User: What surface does this minibinder cover on its target, a DUF1292 domain-containing protein from Clostridium?

Target: MNHSEFITVYNDAGKKVELELIDVVKLGSDEYVIAGPKDSNEAYAYKAVKRSASEVEYMSIGAGAEFNRVLEKFNSQDH

Starting binder: QNYELYTIRKVQLAKKGGRYYLFISAENDEGEELGVILRLPAKSEKEARRYLDEYRSMPRARFPAPERNQ

Predicted starting complex, target first:
């Protein structure tokens, strides 16, 4: 109930924003996360990009083919 | 946080973990794409499909710009 996980992204001003982690979606060697503000029903998909041994950056993926592949995998993990 | 107007291009229903979601592909007037995932309060597939039909009937909607890593 109180075990929400969060990721940190940075906005254009360099400010940290915490987003509630909703799910992790793996597509081959690529890893995506679905995350959004805790008090909102709106969320987004981000690609997890490893920048160093200890640093992961989360990149927006838009609404094209990559977004659709995330949807297909997310939906196929039914139940 | 400022909401921006987007043209809705595609709306798709997904289910995972007993919960329902809409995946929305949208585009603003500048041609910038936004993929939005809505967590639906629906408790049944019938209820979720009402949300799906509602969003599919909307030509445009307002969404906040996503926070991004840069």
């Amino acid at each position: 109930m109180n075990h929400s996980e969060f990721i940190t992204v940075y906005n254009d001003a360099g400010k940290k924003v915490e987003l509630e982690l909703i799910d992790v979606v793996k597509l081959g060697s690529d890893e995506y996360v679905i995350a959004g503000p805790k008090d909102s029903n709106e969320a987004y998909a981000y690609k997890a990009v490893k920048r160093s041994a200890s640093e992961v950056e989360y990149m927006s993926i838009g609404a094209g083919a990559e977004f659709n592949r995330v949807l297909e995998k997310f939906n196929s993990q039914d139940h | 946080q400022n909401y921006e107007l987007y043209t809705i291009r595609k709306v798709q229903l997904a289910k995972k973990g007993g919960r329902y979601y809409l995946f929305i592909s949208a585009e603003n007037d500048e041609g910038e794409e936004l993929g939005v995932i809505l967590r639906l309060p629906a408790k049944s597939e019938k209820e979720a499909r009402r949300y799906l039909d509602e969003y599919r009937s909307m030509p445009r909607a307002r969404f906040p710009a996503p926070e991004r890593n840069q």

Advisor: It covers a largely hydrophobic helix face, including target Phe67, Leu71 and Phe74, and a neighbouring strand. The binder's first two strands lie against the helix, its third pairs with the target backbone at Asn41 and Ala43, and its C-terminal loop runs across target Tyr44. All structures and binding effects here are inferred by computation, not observed.

User: What does the first round bring, with leucine 13 to alanine, arginine 39 to tyrosine and arginine 68 to glutamine in the binder?

Advisor: Predicted affinity is about the same, so the start remains the running best. Binder position 39 loses its salt bridge to target Glu20 and hydrogen bonds to Pro37 and Ser40, but keeps its backbone pairing with Asn41, which may matter more. The other two positions only graze the target.

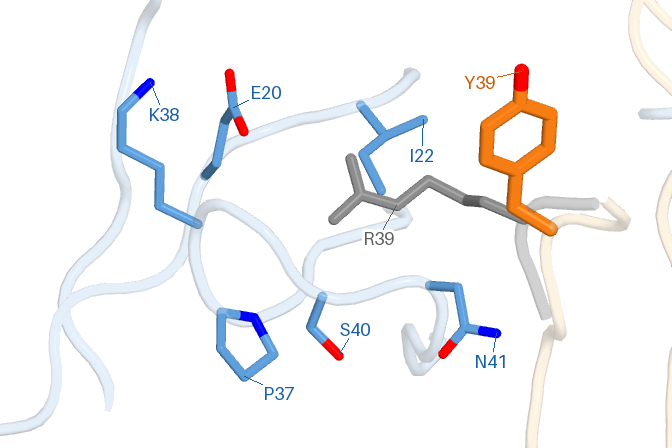
Arginine 39 to tyrosine near target Glu20 and Asn41, with the old side chain gray, the new one orange and target residues blue. Dashes in these pictures mark polar contacts in a single prediction; the discussion ignores those that don't recur across predictions.

User: What about lysine 16 to methionine, phenylalanine 23 to leucine and glycine 35 to leucine?

Advisor: Predicted affinity is far lower, and the variant cannot be reliably placed. Methionine cannot keep binder Lys16's salt bridge to target Asp23, and leucine offers the helix less surface than binder Phe23. Bulk at binder position 35 might also crowd the interface, but no cause is isolated.

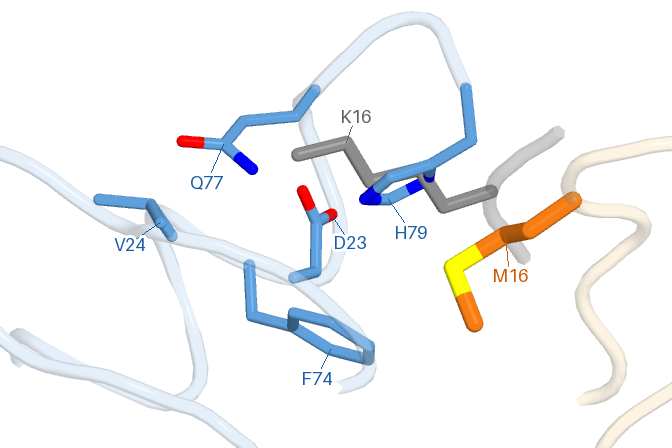
Lysine 16 to methionine beside target Asp23, Phe74 and Gln77.

User: And serine 25 to glutamate, alone?

Advisor: Predicted affinity increases, making this the running best. On the second strand, serine hydrogen-bonds to the backbone of target Ala63. Glutamate instead rests against target Ala63 and Phe67 and hydrogen-bonds to Asn68 and the Gly64 backbone. Its length probably lets it cover nonpolar surface while reaching polar partners.

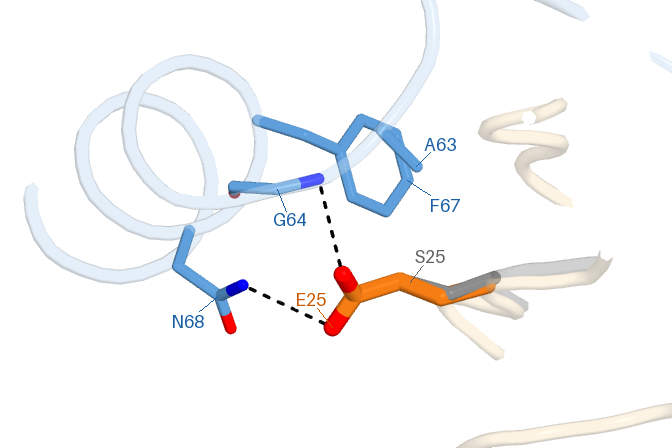
Serine 25 to glutamate among target Ala63, Gly64, Phe67 and Asn68.

User: How do lysine 10 to arginine, arginine 39 to alanine and proline 64 to serine fare?

Advisor: Predicted affinity hardly moves, and none is kept. Binder position 39 again gives up its salt bridge while retaining the backbone pairing. Binder Ser64 hydrogen-bonds to target Glu42 in place of proline's backbone bond to Tyr44, and position 10 stays peripheral.

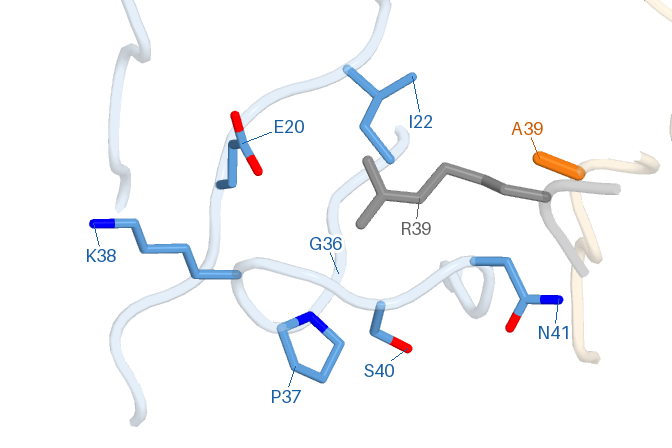
Arginine 39 to alanine near target Glu20, Ile22 and Asn41.

User: What follows from tyrosine 21 to lysine, glutamate 25 to glycine and glutamate 67 to lysine?

Advisor: Predicted affinity decreases sharply, with no dependable model of the complex. The substitutions remove binder Tyr21's ring from target Ile22 and Phe74, delete the binder's Glu25 side chain, and reverse a charge beside target Val17 and Leu19. Any of these could contribute.

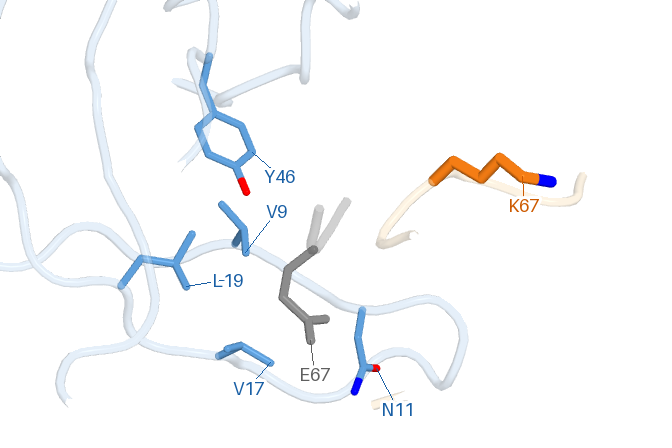
Glutamate 67 to lysine, overlaid on the earlier pose, near target Val17, Leu19 and Tyr46.

User: And isoleucine 37 to phenylalanine, alanine 65 to valine and asparagine 69 to glutamine?

Advisor: Predicted affinity is lower. From the third strand, binder Phe37 reaches target Leu71 and Phe74 but leaves Tyr44, while binder Gln12 loses target Asn68 and Leu71. The ring may displace its neighbours. In the loop, binder Val65 makes no lasting contact and Gln69 gains a hydrogen bond to target Tyr10.

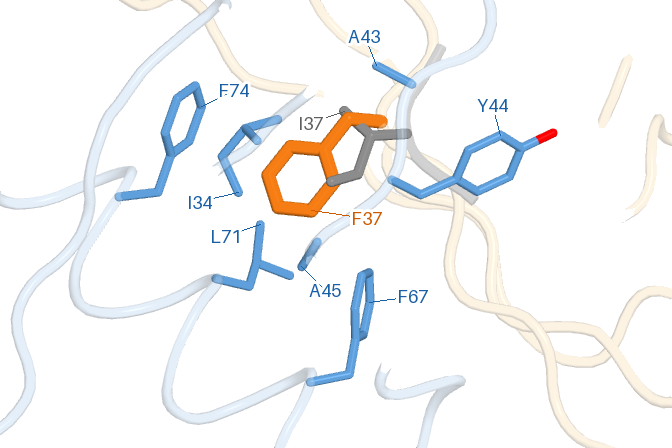
Isoleucine 37 to phenylalanine among target Ile34, Phe67, Leu71 and Phe74.

User: What about leucine 13 to lysine, lysine 16 to arginine and phenylalanine 23 to tryptophan?

Advisor: Predicted affinity is higher, and all three join the running best. Binder Arg16 keeps the salt bridge to target Asp23 and adds a hydrogen bond to the Gln77 backbone. Binder Trp23 retains phenylalanine's helix contacts and extends to target Ile34 and Val70, while position 13 remains marginal. This round cannot apportion the gain.

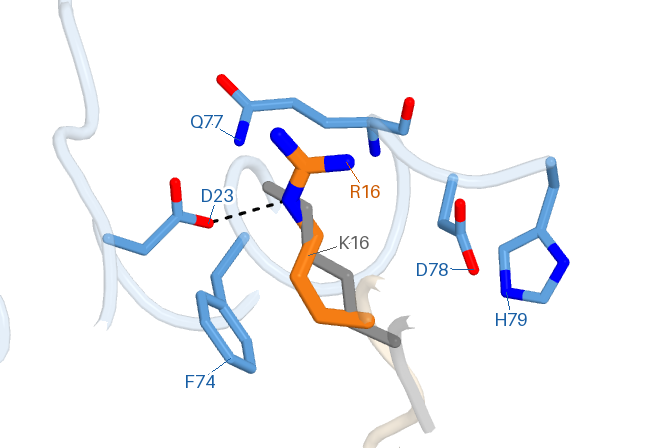
Lysine 16 to arginine beside target Asp23, Phe74 and Gln77.

User: How about glutamate 67 to proline, arginine 68 to glycine and asparagine 69 to alanine?

Advisor: Predicted affinity increases, so these are carried forward. Where glutamate meets only target Val17 in the preceding model, binder Pro67 also touches target Leu19 and Tyr44 and bonds through its backbone to Tyr46. Binder Ala69 gains backbone pairing with target Ser60, while binder Gly68 makes little contact. Together they may seat the loop better.

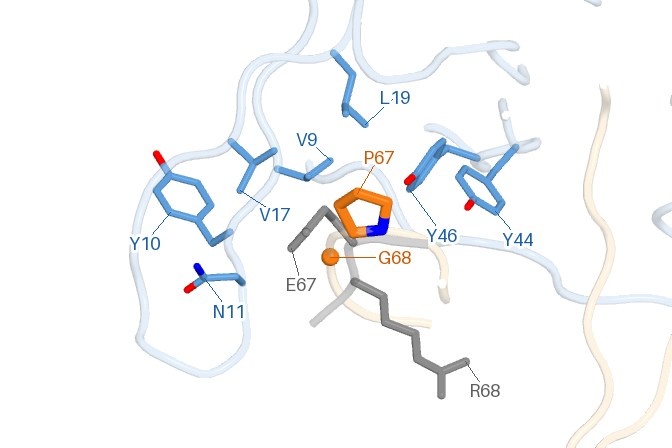
Glutamate 67 to proline and arginine 68 to glycine near target Val17, Leu19 and Tyr46.

User: What happens with isoleucine 37 to leucine, leucine 38 to valine and alanine 69 to lysine?

Advisor: There is a large decrease in predicted affinity. Binder Leu37 keeps its backbone pairing but loses target Ile34, Tyr44 and Phe67, suggesting that shape matters as well as hydrophobicity. Binder Val38 also loses target Glu42, and Lys69's new contact with target Met59 does not compensate.

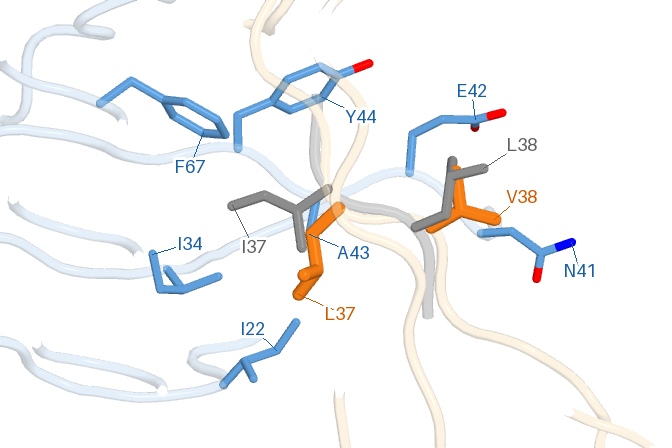
Isoleucine 37 to leucine and leucine 38 to valine near target Ile34, Glu42 and Phe67.

User: And glutamine 12 to asparagine, tyrosine 21 to phenylalanine and alanine 65 to proline?

Advisor: Predicted affinity is essentially unchanged, and the running best stands. Binder Phe21 still meets target Ile22 and Phe74, so the hydroxyl looks dispensable. The shorter binder Asn12 keeps target Leu71 but loses the hydrogen bond to Asn68. Position 65 still just brushes the target.

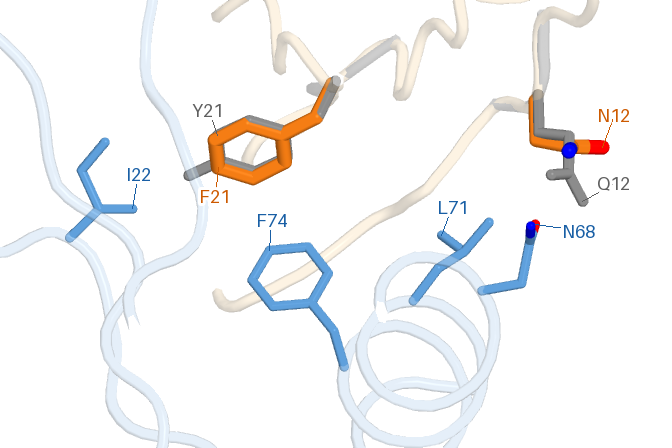
Tyrosine 21 to phenylalanine and glutamine 12 to asparagine near target Ile22, Asn68, Leu71 and Phe74.

User: What does glutamate 25 to alanine do alone?

Advisor: Predicted affinity decreases. Alanine scarcely reaches target Ala63 and Phe67 and cannot replace the hydrogen bonds to Gly64 and Asn68. Binder Ile37 also loses target Phe67. As with serine, a short side chain seems unable to span this gap.

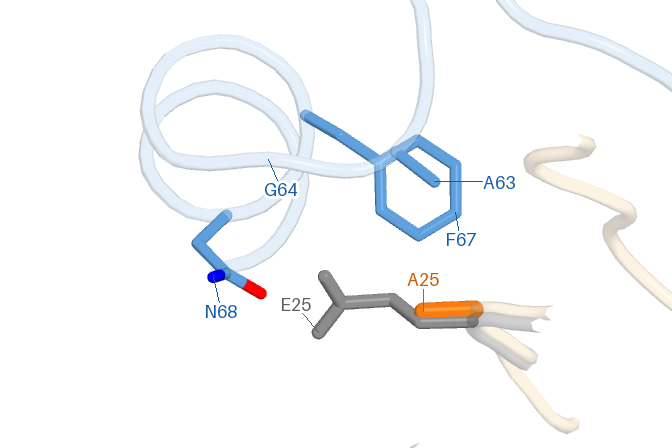
Glutamate 25 to alanine among target Ala63, Gly64, Phe67 and Asn68.

User: What about alanine 14 to aspartate, arginine 16 to serine and leucine 38 to threonine?

Advisor: Predicted affinity is much lower, and no trustworthy bound arrangement emerges. Judging from the old contacts, binder Asp14 would press a charge against target Phe74, and serine could not form the salt bridge to target Asp23. Threonine may also cover target Glu42 less well.

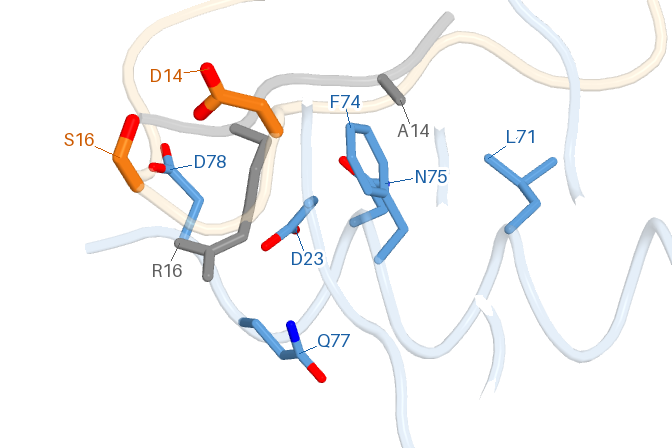
Arginine 16 to serine and alanine 14 to aspartate, overlaid on the earlier pose, near target Asp23 and Phe74.

User: How does a round with glutamate 25 to leucine, isoleucine 37 to asparagine and proline 64 to arginine go?

Advisor: Predicted affinity decreases greatly. Binder Leu25 touches target Phe67 without glutamate's hydrogen bonds. Binder Asn37 brings a polar amide into a hydrophobic site and loses target Tyr44 and Phe67. These losses probably outweigh a new salt bridge from binder Arg64 to target Asp39.

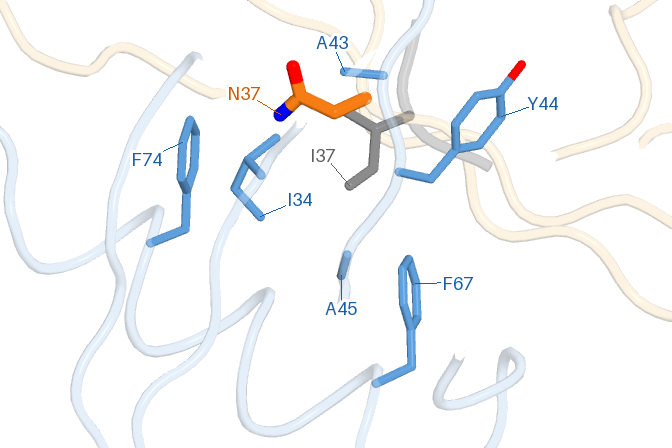
Isoleucine 37 to asparagine among target Ile34, Ala43, Tyr44 and Phe67.

User: And alanine 14 to serine, alanine 65 to methionine and proline 66 to leucine?

Advisor: This gives far lower predicted affinity. Binder Ser14 loses target Phe74, binder Leu66 loses target Ser60, and the methionine finds no stable partner. Removing proline may also loosen the loop, since binder Pro64's backbone bond to target Tyr44 disappears.

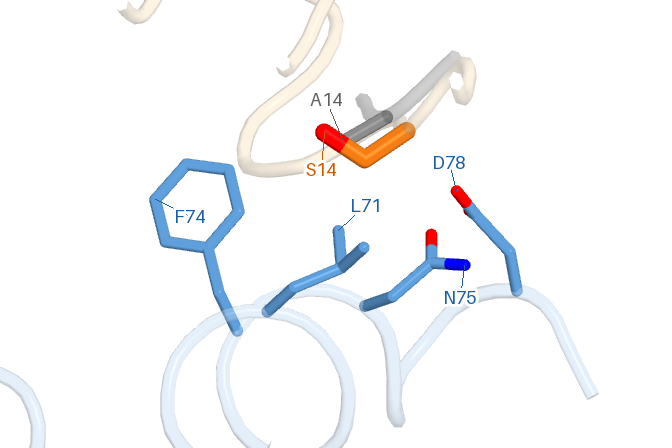
Alanine 14 to serine beside target Phe74 and Asn75.

User: What of lysine 13 to glutamine, proline 64 to leucine and glycine 68 to phenylalanine?

Advisor: Predicted affinity is lower. Binder Leu64 trades close packing against target Glu42 for a backbone hydrogen bond, while positions 13 and 68 stay on the fringe. Farther off, binder Arg16 changes partners and Tyr21 loses target Ile22. The contacts offer no clear explanation.

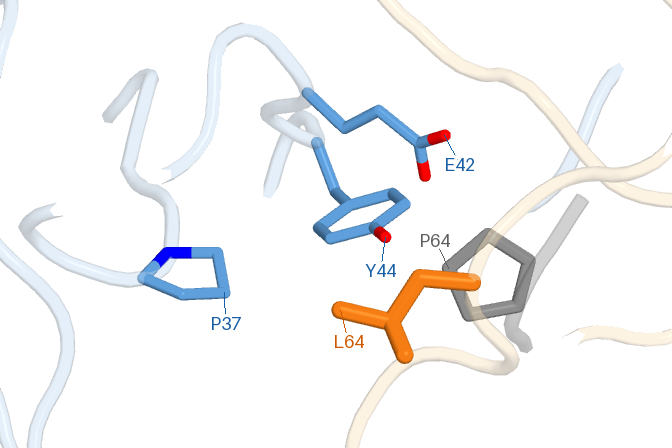
Proline 64 to leucine near target Pro37, Glu42 and Tyr44.

User: How about tryptophan 23 to tyrosine, leucine 38 to histidine and proline 66 to tryptophan?

Advisor: Predicted affinity decreases steeply, and the binder's placement becomes uncertain. Tyrosine would bring a hydroxyl to the hydrophobic helix face, histidine would alter the contact with target Glu42, and tryptophan might not fit by target Tyr44 and Ser60. Their effects cannot be separated.

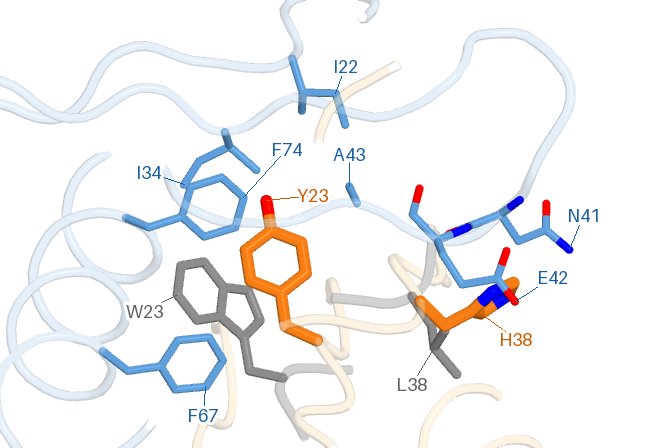
Tryptophan 23 to tyrosine and leucine 38 to histidine, overlaid on the earlier pose, near target Glu42, Phe67 and Phe74.

User: And lysine 13 to leucine, tryptophan 23 to phenylalanine and proline 67 to glutamate?

Advisor: Predicted affinity stays about level, so the running best is retained. Binder Phe23 gives up target Ile34 and Val70, and binder Glu67 gives up target Leu19 and Tyr44. All three substitutions restore starting residues, hinting that the earlier gains owe more to their companions at binder positions 16, 68 and 69, though none is isolated.

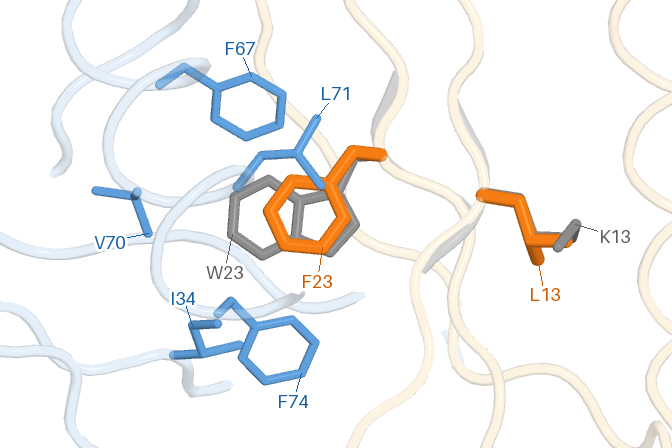
Tryptophan 23 to phenylalanine and lysine 13 to leucine, with target Ile34, Val70 and Phe74.

User: Which design comes out best, and what does this target want from a binder?

Advisor: The best design is: QNYELYTIRKVQKAKRGGRYYLWIEAENDEGEELGVILRLPAKSEKEARRYLDEYRSMPRARFPAPPGAQ

It carries Lys13, Arg16, Trp23, Glu25, Pro67, Gly68 and Ala69, and its predicted affinity is far higher than the start's, with a confidently modelled interface.

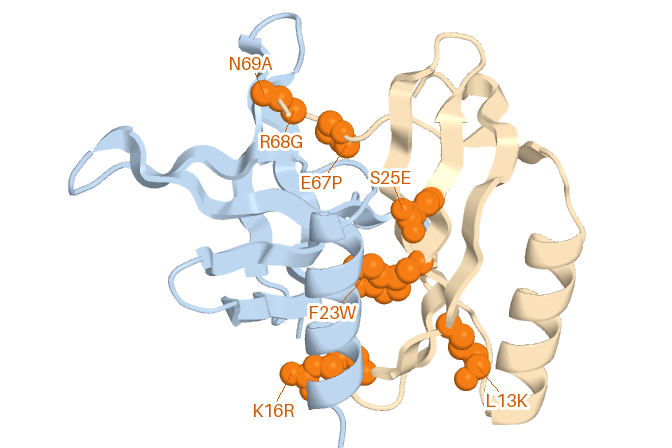
The final complex, with the target pale blue, the binder pale orange and side chains that differ from the start as orange spheres.

The predictions favor a closely fitted hydrophobic centre. On the binder, that means isoleucine at 37 against target Ile34 and Phe67, tryptophan or phenylalanine at 23 against the helix, and alanine at 14 and an aromatic ring at 21 beside target Phe74.

Around that centre, they favor glutamate at binder position 25, the only choice supported by single substitutions, and a positive side chain at 16 facing target Asp23. They also favor backbone pairing with target Asn41, Ala43 and Ser60, and a binder loop retaining Pro64 and Pro66. The side chain at binder position 39 appears more tolerant.

The predictions argue against shortening binder Glu25. More tentatively, because these substitutions come in groups, they disfavor reshaping position 37, putting polar groups at 14 or 37, removing the charge at 16, and replacing Pro64 or Pro66 with bulky residues.